A nanobody against the protocadherin-like wing polarity protein stan

The starting design was a nanobody (VHH) with no well-defined position on its modelled target, the arthropod protocadherin-like wing polarity protein stan, here possibly a single domain. All structures and outcomes were computed, with predictions taking the place of any binding assay.

Target sequence: MLSSAWSPLESEYCEVVLDQPCPTNWWGYPVCGPCHCNVDKGYDGDCNKTTGECRCEENHYQPADSDSCYDCDCYLVGSYGGACDPITGQCHCRPGVIGRRCDQCANAFAQVTIMGCESE

Starting design: EVQLVESGGGLVQPGGSLRLSCAASGRTSSLELVGWFRQAPGQEREFVALILLKDGRSDYSDSAKGRFTISRDNAKNTVYLQMNSLKPEDTGVYFCAALEYDSSDFDYWGQGTQVTVSS

A model of the two together, with the target as the first chain:
Amino acid sequence: MLSSAWSPLESEYCEVVLDQPCPTNWWGYPVCGPCHCNVDKGYDGDCNKTTGECRCEENHYQPADSDSCYDCDCYLVGSYGGACDPITGQCHCRPGVIGRRCDQCANAFAQVTIMGCESE
Amino acid sequence: EVQLVESGGGLVQPGGSLRLSCAASGRTSSLELVGWFRQAPGQEREFVALILLKDGRSDYSDSAKGRFTISRDNAKNTVYLQMNSLKPEDTGVYFCAALEYDSSDFDYWGQGTQVTVSS
């Protein structure tokens, strides 16, 4: 930084800024400000580098009208992994399995198994 | 690719405890879930417990809930099954199995370890 509002740093400053995008937990290149994402509410601390929107931790979702991220809480037997829809929290159910957590069968006499819904 | 080796099985009296280990080697970073399954002679293989490797969240079968605990030590690439209050009905060969990210099935299985609960 040299002496005035117009400095020789324009080319040098632009080169530094172009070579160094905003670090983790900062956004808004070229100014770069902190994300301000509250990890106590289930955010992972980082945010979209362009918009500053916070993102949930892995296997969490955020309903459109909430300021918090919630655990997908997928029933692992009935689900394909631990991820869910980022807004509704709908886990990815195995065939025949239903429910947000993939923990139910449409047939009340069936049970969720690793093979899907199975009657007794 | 991925190899799973179980250990810790054995003969134990009813009410006793055992801790099973499942050591993973190879491309273990591709794994999302590890589970324990068991099979008694003449019966189908049955789910016991599952764990998400990244965050440790786990789920259990009804027969295991409250008695068994699945855990992981990611530094050792090892998953454990602590089995307490063992019953004769828990007798069988226990297998660990692993599921990769973006897979729908458990593609990797260990050879199994025998657990026998008998007085």
């Amino acid at each position: 930084m040299l002496s005035s509002a117009w400095s020789p740093l324009e080319s040098e400053y632009c080169e530094v800024v172009l070579d160094q995008p905003c670090p983790t937990n900062w956004w808004g290149y070229p100014v770069c400000g902190p994300c301000h994402c509250n990890v106590d509410k289930g955010y992972d601390g980082d945010c979209n580098k362009t918009t500053g929107e916070c993102r949930c931790e892995e296997n969490h979702y955020q309903p459109a009208d909430s300021d918090s991220c919630y655990d997908c809480d997928c029933y692992l037997v009935g689900s394909y992994g631990g991820a869910c829809d980022p807004i509704t929290g709908q886990c990815h159910c195995r065939p025949g399995v239903i429910g947000r957590r993939c923990d139910q069968c449409a047939n009340a006499f069936a049970q969720v198994t690793i093979m899907g819904c199975e009657s007794e | 690719e991925v190899q799973l080796v179980e250990s810790g099985g054995g003969l134990v009296q009813p009410g006793g405890s055992l801790r099973l280990s499942c050591a993973a080697s190879g491309r273990t970073s591709s794994l999302e879930l590890v589970g324990w399954f068991r099979q008694a002679p003449g019966q189908e293989r049955e789910f016991v417990a599952l764990i998400l490797l990244k965050d440790g969240r786990s789920d259990y079968s009804d027969s295991a809930k409250g008695r068994f605990t699945i855990s992981r030590d990611n530094a050792k690439n090892t998953v454990y099954l602590q089995m307490n209050s063992l019953k004769p009905e828990d007798t069988g060969v226990y297998f660990c199995a692993a599921l990769e990210y973006d897979s729908s099935d458990f593609d990797y299985w260990g050879q199994g370890t025998q657990v026998t609960v008998s007085s």

Residues were numbered sequentially along each chain, not by an antibody scheme. Each step made one or more replacements in the template, meaning the best binder so far, and was compared with it.

1. After Asp59→Gly in CDR2, the predicted affinity for the target was lower. The replacement removed a carboxylate and allowed the backbone more freedom. Neither version had a dependable pose, so no particular contact could be blamed.

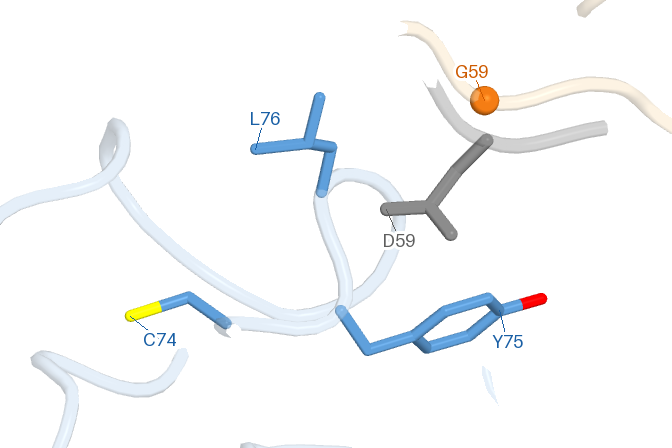
Asp59→Gly near target Cys74, Tyr75 and Leu76, with the old side chain gray, the new one orange and target residues blue, as in all close-ups. Here and below, any dashes link polar atoms that lie close in one sampled model; some don't hold up in repeat predictions, and the text doesn't count them.

2. The Leu33→Trp variant, altered in CDR1, was assessed next, and its computed binding was weaker than the template's. Tryptophan offers more nonpolar surface than leucine but needs more room. The binder's placement remained uncertain, leaving its fit unknown.

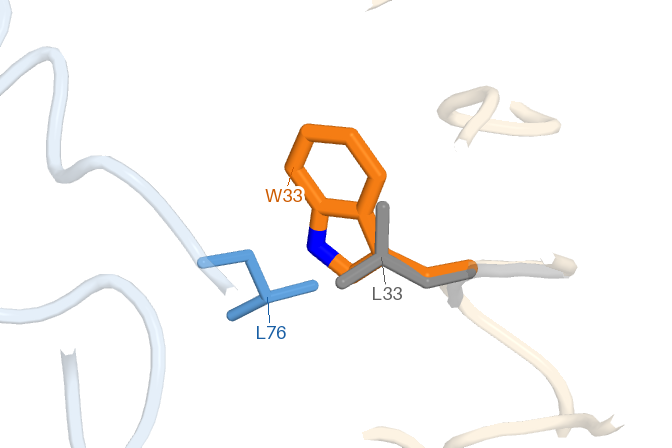
Leu33→Trp near target Leu76, with the old binder laid onto the new pose.

3. Given Lys54→Ile and Arg57→Ile in CDR2 and Tyr101→Phe in CDR3, predicted binding dropped. Two positive charges and a hydroxyl were lost together, and with them possible salt bridges and hydrogen bonds. No reliable pose showed which loss, if any, mattered.

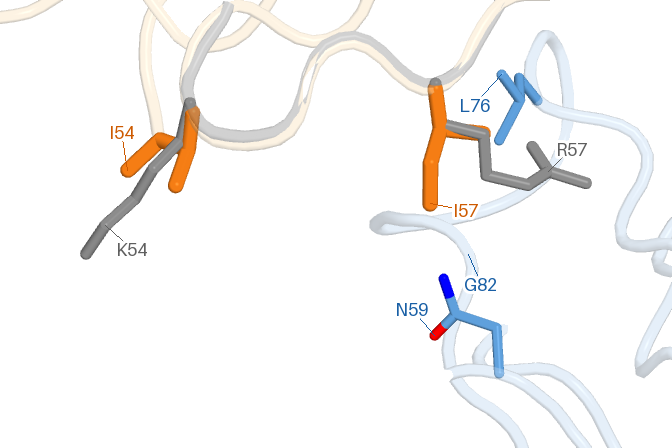
Arg57→Ile and Lys54→Ile with target Asn59, Leu76 and Gly82, the old binder laid onto the new pose.

4. The sequence containing Leu53→Val in CDR2, with Ser104→Lys and Asp105→Pro in CDR3, was predicted to bind more loosely. CDR3 became more positive and gained a backbone constraint, but the binder still found no settled position. The three effects could not be separated.

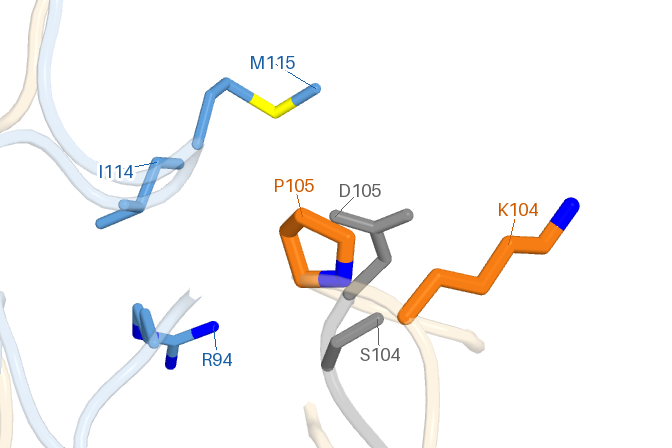
Ser104→Lys and Asp105→Pro with target Arg94, Ile114 and Met115, the old binder laid onto the new pose.

5. With Glu32→Asp in CDR1 and Leu50→Asn and Asp59→Trp in CDR2, the modelled binder held the target less firmly. One acid was shortened, another became a bulky ring, and a nonpolar side chain turned polar. The interface stayed too uncertain to explain the result. The template was retained.

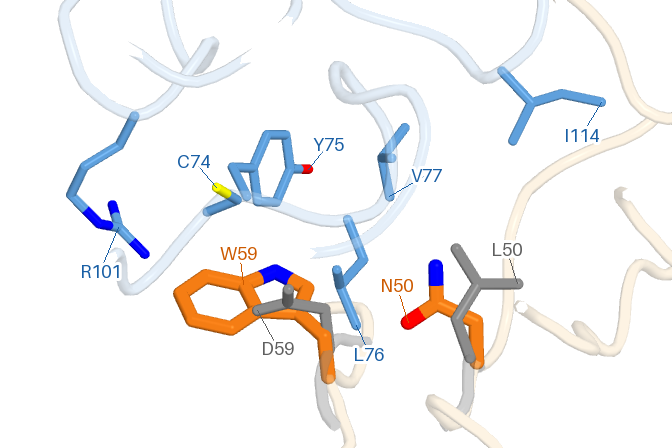
Asp59→Trp and Leu50→Asn with target Cys74, Tyr75, Leu76, Val77, Arg101 and Ile114.

6. After Glu32→Arg, Asp55→Leu and Tyr101→Val, one in each CDR, the computed affinity was lower. More positive charge might have been expected to suit an acid-rich target, but this combination produced no credible pose.

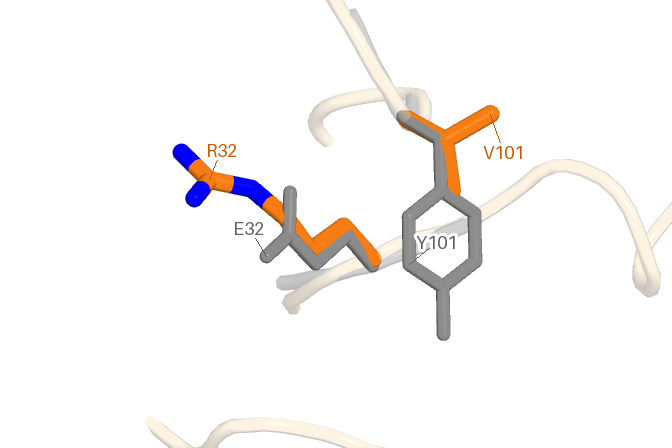
Glu32→Arg and Tyr101→Val, with the old binder laid onto the new pose and no target residue close enough to draw.

7. For the variant carrying Leu52→Ile in CDR2 and Tyr101→Ser and Ser104→Arg in CDR3, predicted binding was weaker than the template's. A side-chain branch moved toward the backbone, an aromatic ring was removed and a positive charge was added. Contacts again could not be assigned.

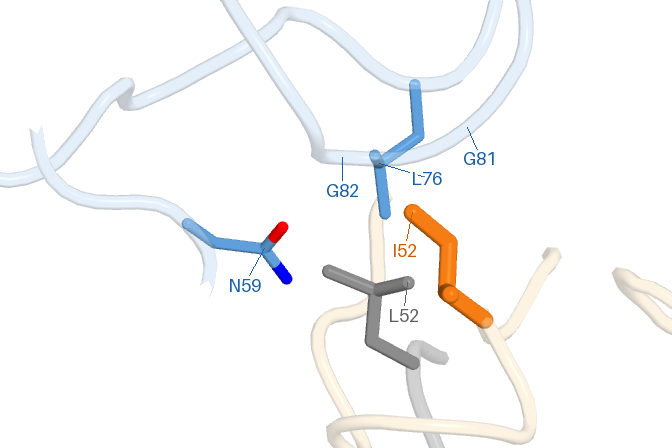
Leu52→Ile with target Asn59, Leu76, Gly81 and Gly82.

8. Given Phe106→Ile in CDR3, modelled binding dropped. The position stayed hydrophobic, so the size or flat shape of the ring may have mattered, although neither version was placed well enough to show how.

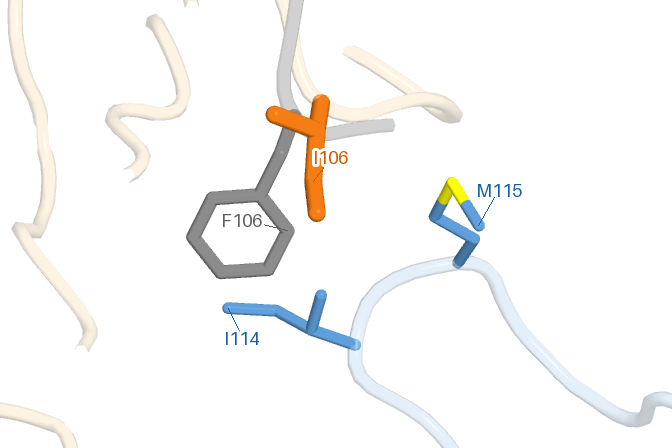
Phe106→Ile near target Ile114 and Met115, with the old binder laid onto the new pose.

9. The sequence containing Arg57→Leu and Ser58→Thr in CDR2 and Asp105→Tyr in CDR3 was expected to bind more loosely. Two charged side chains gave way to largely nonpolar ones, and position 58 gained a methyl group. The pose remained unresolved, as did the cause.

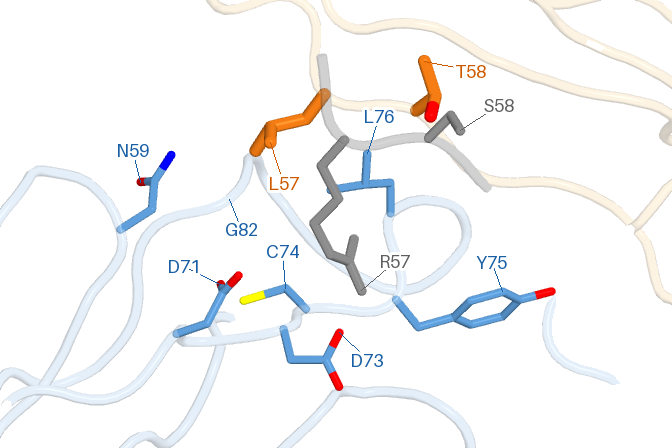
Arg57→Leu and Ser58→Thr with target Asn59, Asp71, Asp73, Cys74, Tyr75, Leu76 and Gly82.

10. With Ser58→Leu in CDR2, the binder was predicted to hold the target less firmly. Like threonine before it, leucine enlarged this position, which hinted that bulk was unwelcome, though no trustworthy pose supported the inference. The starting design remained the template.

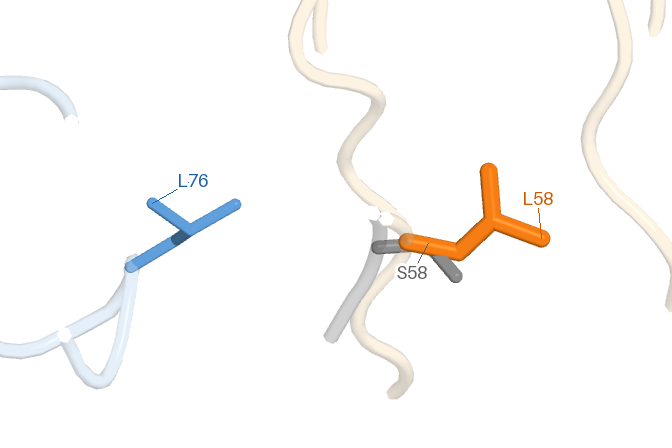
Ser58→Leu near target Leu76.

11. After Leu53→Val and Ser58→Ala in CDR2 and Asp105→Leu in CDR3, the predicted affinity was far higher, and this variant became the template. The binder now had a defined pose, yet Ala58 only grazed target Leu76, and Val53 and Leu105 made no consistent target contact. Unchanged neighbors supplied the interactions, among them binder Arg57 and Asp59 along the target stretch from Asp73 to Leu76. The replacements may therefore have acted indirectly, by favoring suitable loop shapes. None could be credited alone, and Val53 had already appeared in the unsuccessful combination of step 4.

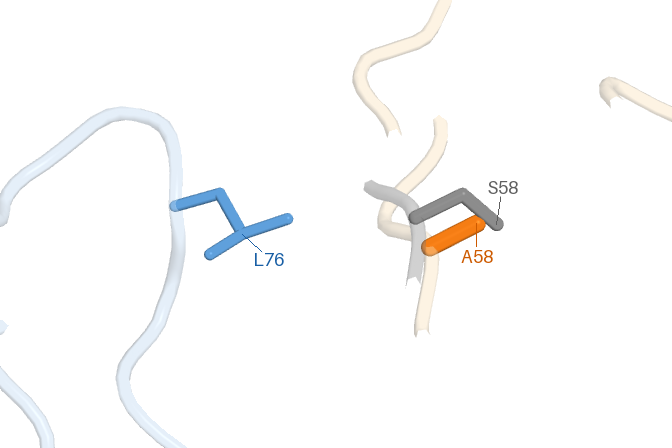
Ser58→Ala near target Leu76.

12. The variant with Arg57→Ile and Asp59→Gly in CDR2 and Leu99→Gln in CDR3 showed far weaker computed binding than the new template, and the defined pose was lost. Binder Arg57 had packed against target Asp73 and Leu76, formed a salt bridge with Asp73 and hydrogen-bonded to the Cys74 backbone, despite lying near the like charge of target Arg101. Binder Asp59 had rested against target Tyr75 and Leu76 and hydrogen-bonded to the Leu76 backbone. Isoleucine and glycine side chains cannot supply such polar links. Their loss seemed the likeliest cause, since Leu99 had only brushed target Arg94, but the replacements were not separated.

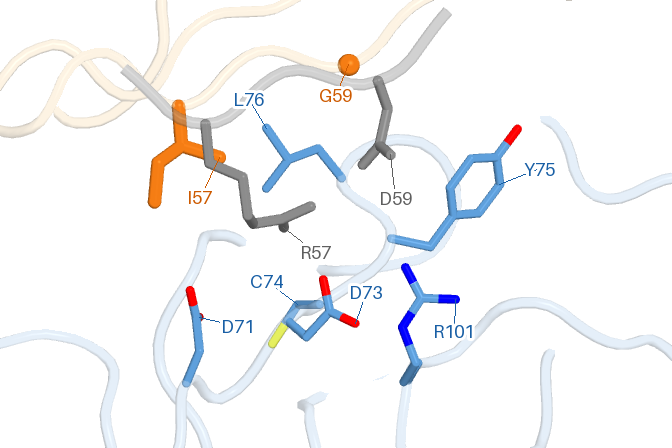
Arg57→Ile and Asp59→Gly with target Asp71, Asp73, Cys74, Tyr75, Leu76 and Arg101.

13. Given Leu105→Pro in CDR3, predicted binding dropped sharply. Neither side chain made lasting contact with the target, but two nearby hydrogen bonds disappeared: one from binder Tyr101 to target Glu58, and one from the backbone of binder Ser104 to target Arg94. Proline restricts backbone geometry and lacks an amide hydrogen, so it probably reshaped the loop that presented these groups.

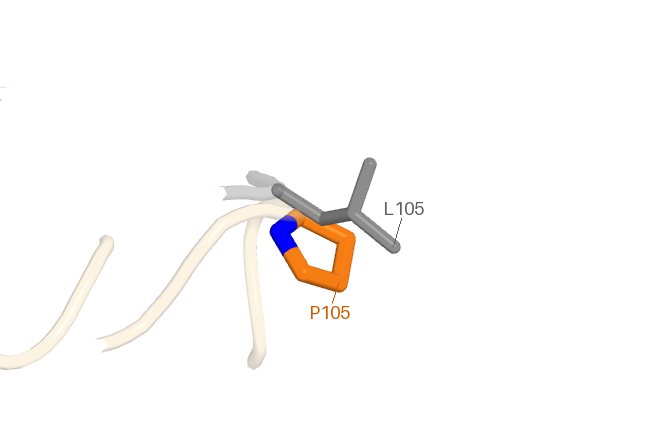
Leu105→Pro, with no target residue close enough to draw.

14. The sequence containing Asp55→Ser in CDR2 was predicted to bind more tightly and became the template. Asp55 had made only marginal contact with target Asn59, and Ser55 had no persistent partner. Binder Leu52 also stopped packing against target Gly82, so the contacts did not explain the gain. A small, neutral, polar residue may have suited the loop better, or eased repulsion from the acidic target.

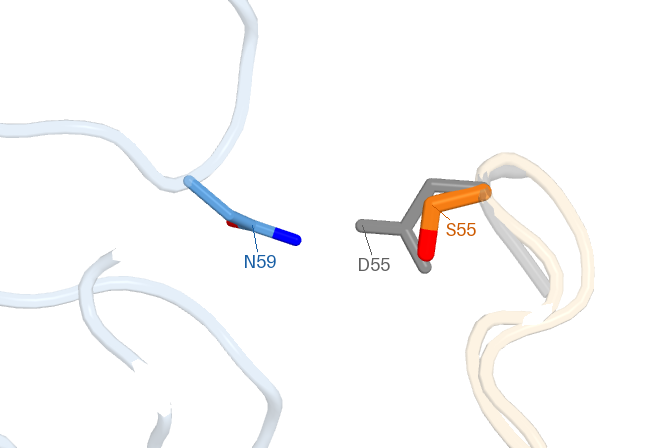
Asp55→Ser near target Asn59.

15. With Tyr101→Phe, Ser103→Asp and Ser104→Leu, all in CDR3, the modelled binder held the target less firmly. Lacking the hydroxyl, Phe101 lost the hydrogen bond to target Glu58 and merely skimmed that residue. Leu104 kept both the packing against target Tyr80 and the backbone hydrogen bond to Arg94, while position 103 stayed out of regular contact. The missing hydroxyl was the most visible explanation, although the added negative charge or bulk could also have contributed.

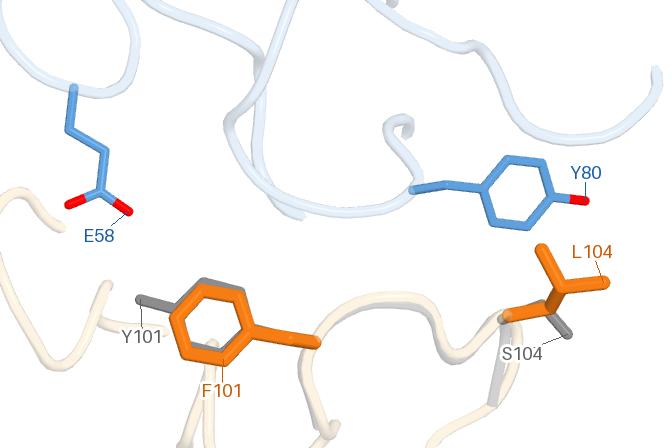
Ser104→Leu and Tyr101→Phe with target Glu58 and Tyr80.

16. After Ser29→Phe in CDR1 and Leu99→Phe and Tyr101→Phe in CDR3, the computed affinity was far lower. Where Leu99 had lightly touched target Gly81 and Arg94, Phe99 packed against Tyr80, and binder Leu52 regained its packing on target Gly82. However, Phe101 no longer engaged target Glu58, and position 29 had no stable partner before or after. The extra packing apparently did not make up for the lost hydrogen bond or other costs of these replacements.

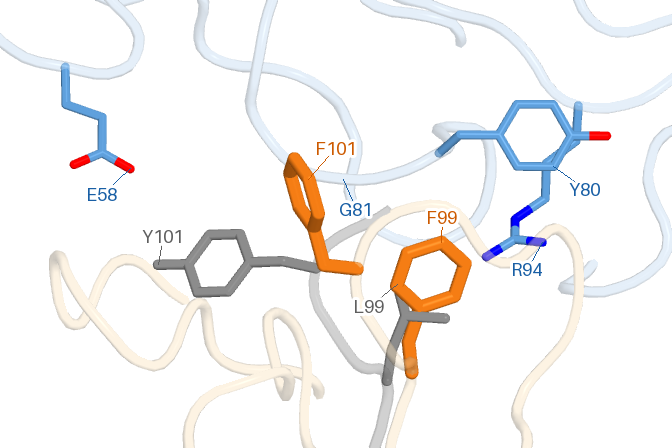
Leu99→Phe and Tyr101→Phe with target Glu58, Tyr80, Gly81 and Arg94.

17. For the variant combining Tyr101→Phe, Asp102→Leu and Leu105→Pro in CDR3, predicted binding was far weaker than the template's, and no reliable pose remained. Binder Asp102 and Leu105 had made no steady contacts, whereas Tyr101 had hydrogen-bonded to target Glu58. Proline at 105 had been damaging alone in step 13 and probably contributed again, though the share of each replacement was unknown.

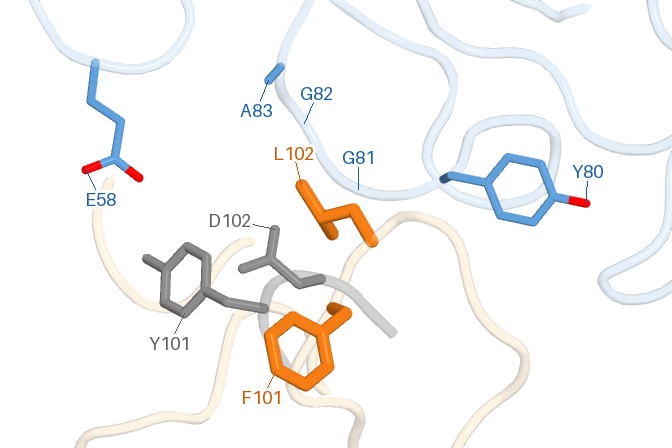
Asp102→Leu and Tyr101→Phe with target Glu58, Tyr80, Gly81, Gly82 and Ala83, the variant laid onto the earlier design's pose.

The best design was the template from step 14, carrying Leu53→Val, Asp55→Ser, Ser58→Ala and Asp105→Leu. It had a confidently modelled interface and far stronger predicted binding than the starting design.

Final design: EVQLVESGGGLVQPGGSLRLSCAASGRTSSLELVGWFRQAPGQEREFVALILVKSGRADYSDSAKGRFTISRDNAKNTVYLQMNSLKPEDTGVYFCAALEYDSSLFDYWGQGTQVTVSS

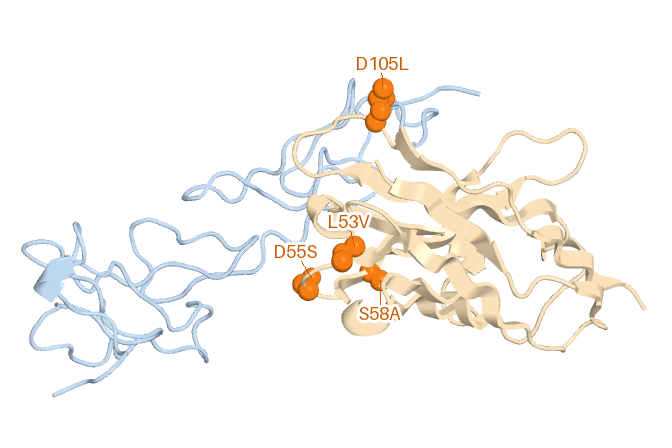
The whole final complex, with the target pale blue, the binder pale orange and side chains that differ from the start as orange spheres.

The predictions favored a binder that gathered nonpolar side chains around a site made of target loops. Binder Leu33, Leu50 and Leu52 packed against target Leu76, Leu50 and framework Phe47 against Val77, and Phe106 and framework Phe37 against Ile114.

Polar partners completed the interface. Positive binder residues met target acids, Lys54 pairing with Glu58 and Arg57 with Asp73, while the hydroxyl of binder Tyr101 also reached Glu58. Binder Glu32, Arg57 and Asp59 hydrogen-bonded to the target backbone at Gly82, Cys74 and Leu76, respectively. Binder position 104 lay against target Tyr80 and bonded to Arg94 through its own backbone, with either serine or leucine. Most of these preferences were inferred from the modelled contacts and not tested singly.

Around these contacts, the predictions favored serine over aspartate at binder position 55 and, as a group, valine at 53, alanine at 58 and leucine at 105. They argued against proline at 105 and, less directly, against bulk at 58 and against stripping the polar groups from binder Arg57, Asp59 or Tyr101.